# A nanobody against a DUF4258 domain-containing protein

A helical tyrosine, next to a glutamine and close to a cluster of methionines and isoleucines, is the most distinctive residue of the site studied here. The target was a DUF4258 domain-containing protein from a Campylobacterota bacterium, and the binder was a nanobody. All structures and binding outcomes were predicted by computer, not measured.

Target sequence: MIKFTRHSLERMNNRGISKEMIMLTIQYGENIKDKIILNCKIIKNILTKVNVEMKSKLLKLLDKGGITVVMADDASIITVYNCNR

Starting nanobody: QVQLVESGGGSVQAGGSLRLSCAASGTISSFAAMGWFRQAPGKEREGVAALTVGNGRTYYADSVKGRFTVSLDNAKNTVYLQMNSLKPEDTALYYCAAMKELTLPLLEEEVYDYWGQGTQVTVSA

Residues are numbered sequentially along each chain, not by an antibody scheme. In the starting model, CDR2 residues N55 and R57 made hydrogen bonds along the target stretch from I26 to K35, while Y59 rested on target M71 and A75. Framework residues Y60 and K65 engaged target D73. From CDR3, L102, L104, P105 and L106 covered a largely nonpolar surface formed by target M1, I2, M23, I26, Q27 and A75. Each mutant was made from, and compared with, the best design up to that point, called the reference.

## CDR2 and the target stretch around N31

The replacement R57H was strongly disfavored by the calculation. The arginine had lain along target N31, D34 and I36, hydrogen-bonding to N31 and to the backbone of K33 and K35. With histidine, no reliable binding arrangement emerged. Histidine is shorter and usually neutral, so it probably could not match the reach and multiple donors of arginine.

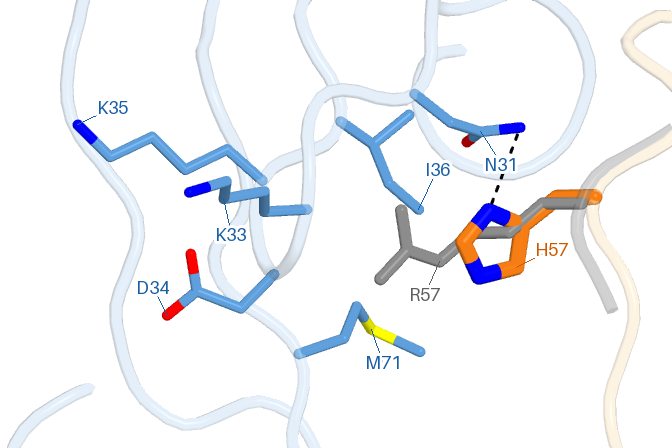
R57H beside target N31, K33, D34, K35 and I36, with the old side chain in gray, the new one in orange and target residues in blue. These views use one predicted model apiece and draw its polar contacts as dashes; a bond that most other predictions lack is treated as absent in the text.

With G56I, predicted affinity fell sharply. The glycine had made no consistent contact with the target, and the mutant could not be placed with confidence, so contacts do not explain the result. Glycine allows backbone angles that a branched residue resists, and it may have helped the loop position N55 and R57 on either side.

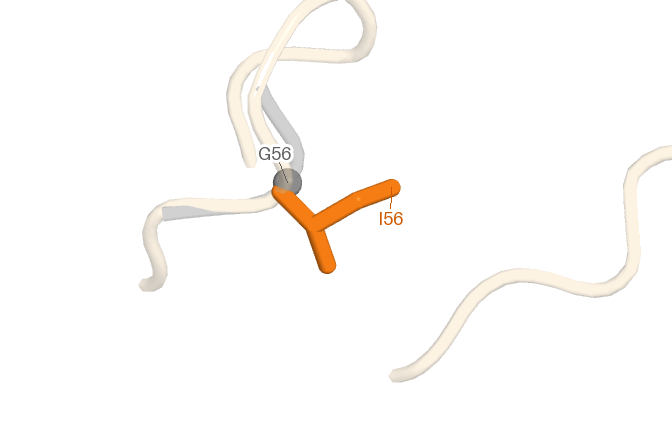
The G56I replacement, with no target residue near enough to be drawn.

## The nonpolar patch and the helix bearing Y28

In CDR3, L104F underperformed in silico. The leucine had sat against target I2 and M23, whereas the phenylalanine mutant gave no dependable model of the complex. Both residues are hydrophobic, which suggests that the broad, rigid ring was a poor match in shape.

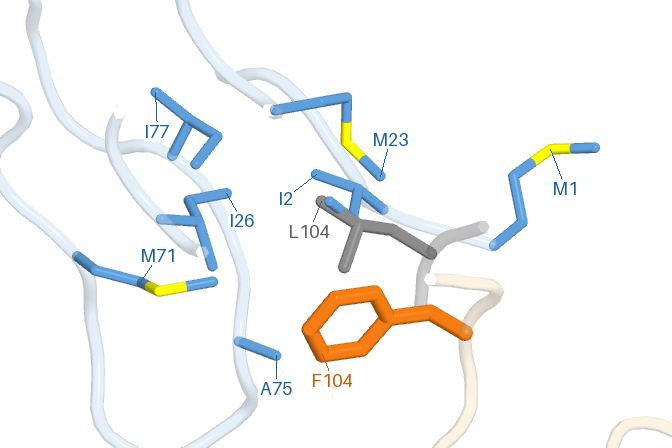
L104F among target residues including I2, M23 and I26.

G54N, in CDR2, was expected to enhance affinity. The glycine had only grazed target Q27 and Y28, but the asparagine lay against both and hydrogen-bonded to Q27. Its neighbor N55 gave up its side-on contacts with these residues and its backbone bond to Q27. A side chain at position 54 apparently made better use of this helix surface, and the mutant became the reference.

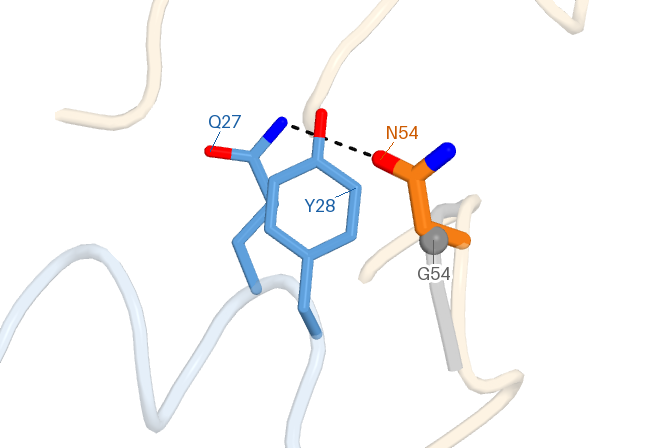
G54N next to target Q27 and Y28.

## CDR3 and its surroundings

T103S left predicted affinity essentially unchanged. The threonine had no persistent partner on the target, and the serine only brushed target M23. The lost methyl group seemed to matter little, and the replacement was not kept.

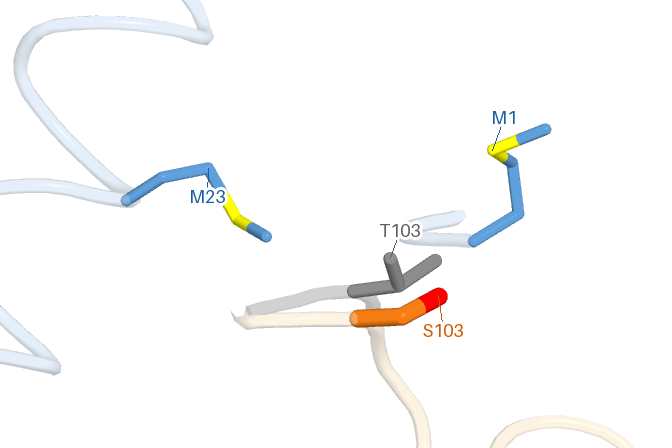
T103S with target M1 and M23.

L106V was expected to reduce affinity substantially. The leucine had leaned on target A75, and with valine the complex was no longer modelled convincingly. Since alanine projects very little from a surface, the shorter valine may have been unable to reach it.

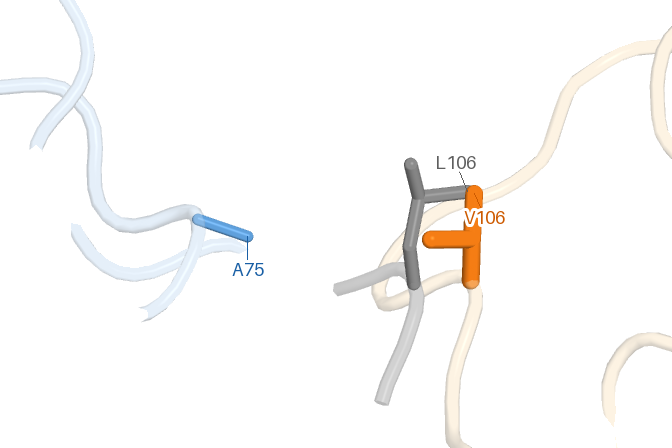
L106V near target A75.

Predicted affinity fell with V111K. Neither side chain touched the target consistently, but binder R57 lost its contact with target D34 and its bonds to the backbone of K33 and K35. The effect was presumably indirect, perhaps through the conformation of CDR3 or its altered charge.

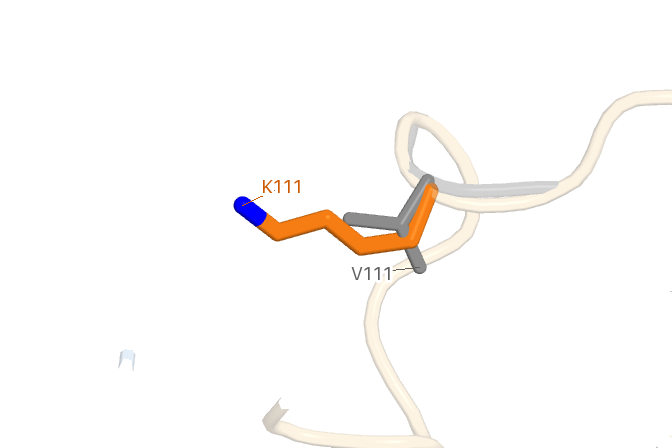
V111K, with the old binder superimposed on the new pose and no target residue close enough to be drawn.

L104M underperformed by a wide margin in silico. In this reference the leucine contacted target M23, while the methionine mutant had no trustworthy placement. Together with L104F, this suggested that the position needed the compact, branched shape of leucine, for which neither a ring nor a flexible chain could substitute.

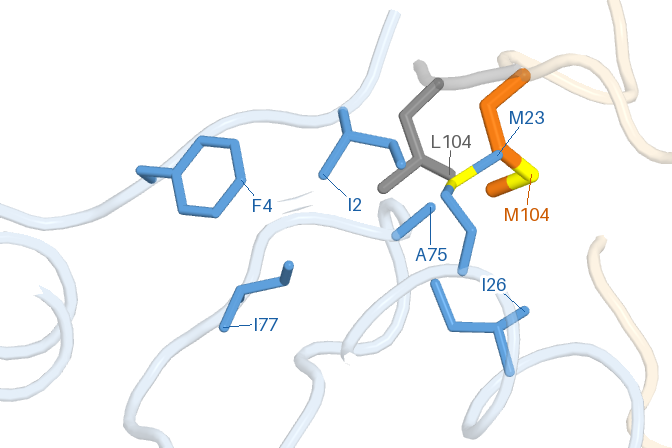
L104M among target I2, F4, M23 and I26.

## Target Y28, A75 and the surface between them

N54Y was favored by the calculation. The asparagine's contacts with target Q27, including the hydrogen bond, disappeared, while the tyrosine stayed against target Y28 and extended to I46. A large ring can bury aromatic and aliphatic surface at once, which plausibly outweighed the lost polar bond. Y54 was carried forward in the new reference.

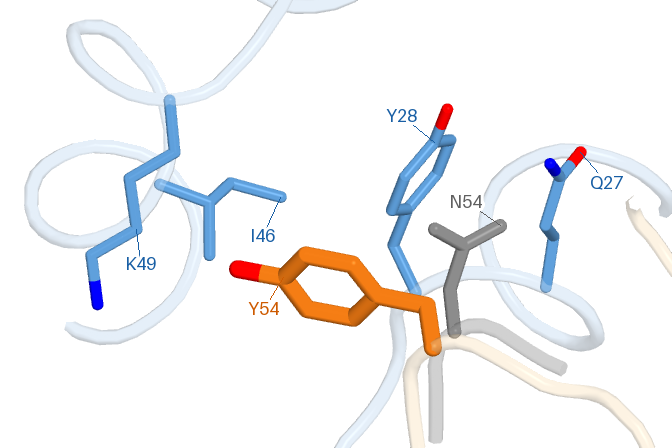
N54Y with target Q27, Y28, I46 and K49.

On this background, L106V was disfavored by the calculation, though less severely than before. The leucine's contact with target A75 gave way to a glancing approach of valine to target M1. Binder R57 also lost its contact with target D34 and its bonds to the backbone of K33 and D34. The result again pointed to a need for length at position 106.

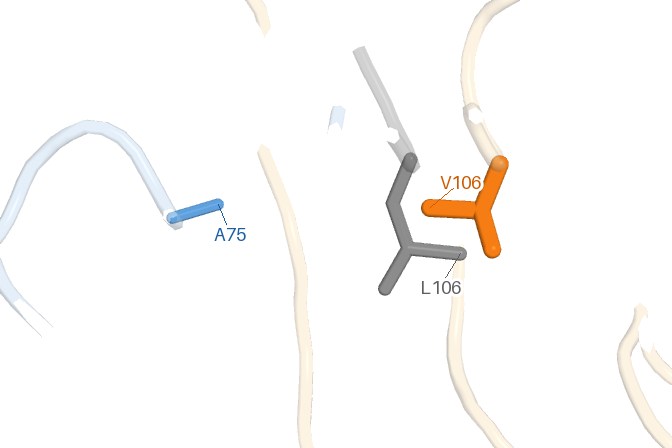
L106V and target A75, in the design carrying Y54.

T52V, in CDR2, neither outperformed nor underperformed in silico. The threonine had skimmed target I26, whereas the valine rested against Q27, and binder R57 lost its bond to the backbone of target D34. The two side chains are similar in size and shape, and the hydroxyl group appeared dispensable. The reference retained T52.

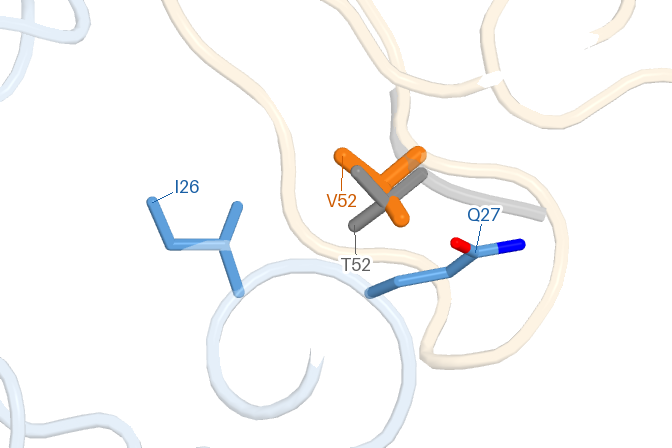
T52V beside target I26 and Q27.

## The helix face at M23 and the supporting loops

With L102F, predicted affinity fell. The phenylalanine covered the same target residues as the leucine: M23, I26 and Q27. Elsewhere, binder Y59 gained contact with target I2 and binder K65 bonded to the backbone of target D73, but R57 lost its contacts with target D34 and the K35 backbone. The larger ring may have shifted the nanobody without finding any new partner of its own.

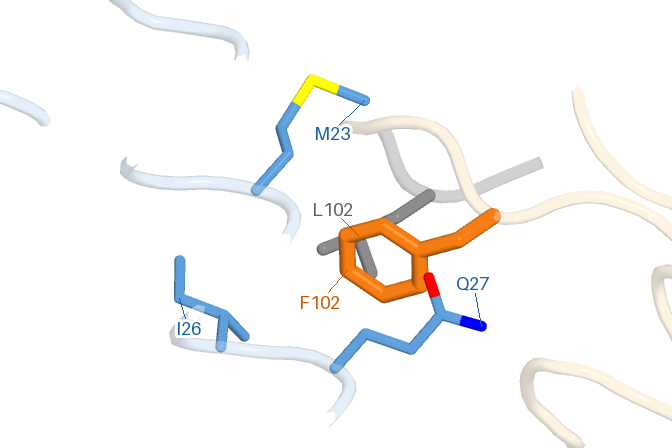
L102F against target M23, I26 and Q27.

A33V, in CDR1, outperformed the reference in silico. Neither alanine nor valine made a stable contact with the target. However, binder L104 gained contact with target I26, while R57 lost its bond to the backbone of target D34. The extra bulk may have supported the binding loops from within the nanobody, although the contacts do not establish this. V33 joined Y54 in the reference.

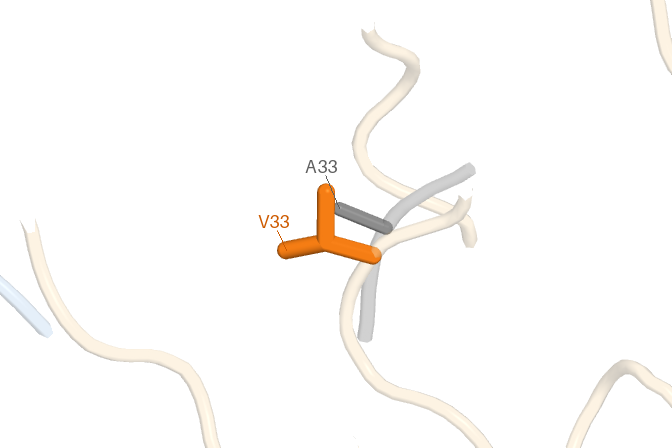
The A33V replacement, with no target residue close enough to be drawn.

Introduced alongside V33, L102F was expected to reduce affinity. Both leucine and phenylalanine again lay over target M23, I26 and Q27, and no other contact changed. The contacts therefore gave no explanation for the loss.

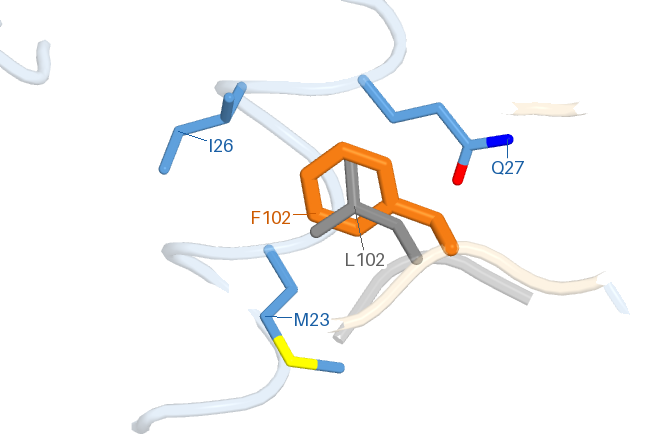
L102F with target M23, I26 and Q27, in the design carrying V33.

## The surface around M71 and the target's N-terminus

Predicted affinity dropped steeply with Y59V. The tyrosine had spanned target M71, D73 and A75, and the valine mutant yielded no credible bound structure. A small branched side chain probably could not cover the surface that the ring had buried.

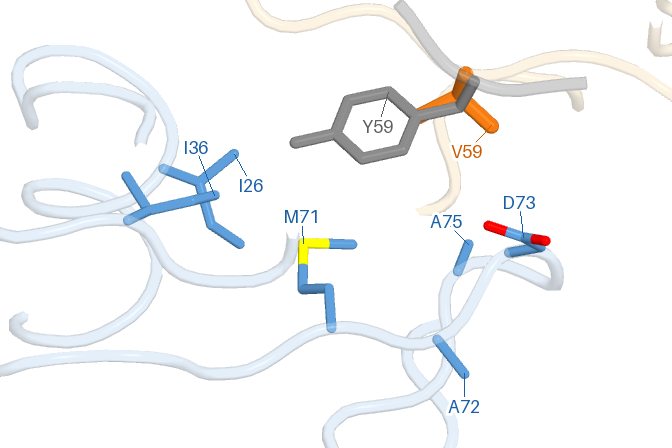
Y59V near target residues including M71, D73 and A75.

The double replacement L102F and P105E was favored by the calculation. F102 kept the leucine's contacts with target M23, I26 and Q27, while E105 made no lasting contact in place of the proline's with target M1 and I2. Binder Y59 and L106 both gained contact with target I2, and L104 reached target F4. Binder R57 lost its contact with target D34 and its bonds to the backbone of K33 and K35.

Because L102F alone had been disfavored on the same reference, P105E made the difference in the presence of F102. Removing the proline may have let CDR3 settle more closely over the target's N-terminal residues. P105E was never tested alone, so it remained unknown whether F102 helped. Both replacements were kept.

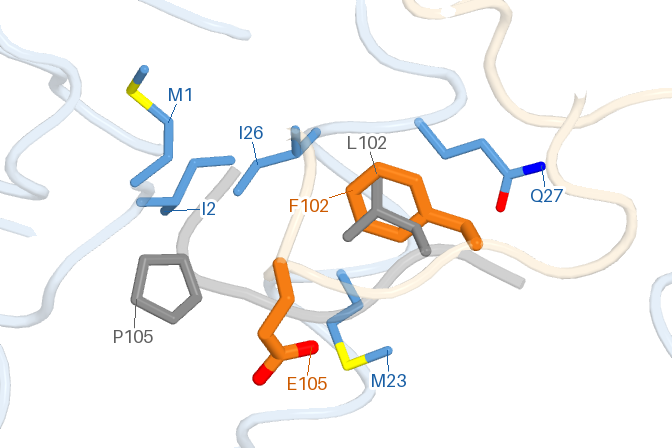
L102F and P105E with target M1, I2, M23, I26 and Q27.

## The resulting interface

This double mutant was the best design overall, differing from the start by A33V, G54Y, L102F and P105E. It far outperformed the starting nanobody in silico, and its interface was modelled with confidence.

Final nanobody: QVQLVESGGGSVQAGGSLRLSCAASGTISSFAVMGWFRQAPGKEREGVAALTVYNGRTYYADSVKGRFTVSLDNAKNTVYLQMNSLKPEDTALYYCAAMKEFTLELLEEEVYDYWGQGTQVTVSA

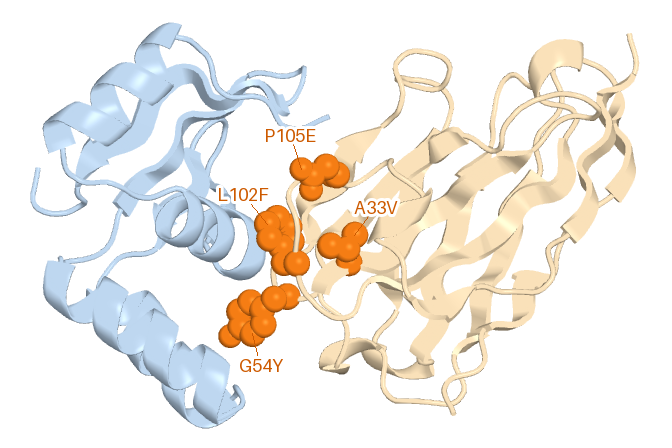
The whole final complex, with the target in pale blue, the binder in pale orange and the side chains that differ from the start as orange spheres.

## What the target asks of a binder

The predictions favor a CDR2 that sets polar groups between aromatic rings. Tyrosine at position 54 covers target Y28 and I46, and tyrosine at 59 covers target I2, M71 and A75. Between them, N55 hydrogen-bonds to the backbone of target I26 and G29, and the long R57 side chain bonds to target N31 and lies against I36. The arginine's bonds to the target backbone came and went, and appear less important.

In CDR3, the predictions favor hydrophobic side chains of particular shapes. Leucine at 104 fits against target I2, F4, K19 and M23, with L106 on target I2 and L107 on target M1. Position 102 covers target M23, I26 and Q27, with phenylalanine favored over leucine only when accompanied by E105. Away from the target, valine is preferred to alanine at 33, while positions 52 and 103 tolerated the conservative replacements tried.

The calculations argue against shortening R57, Y59 or L106, exchanging L104 for phenylalanine or methionine, putting a bulky residue in place of G56, or introducing lysine at 111.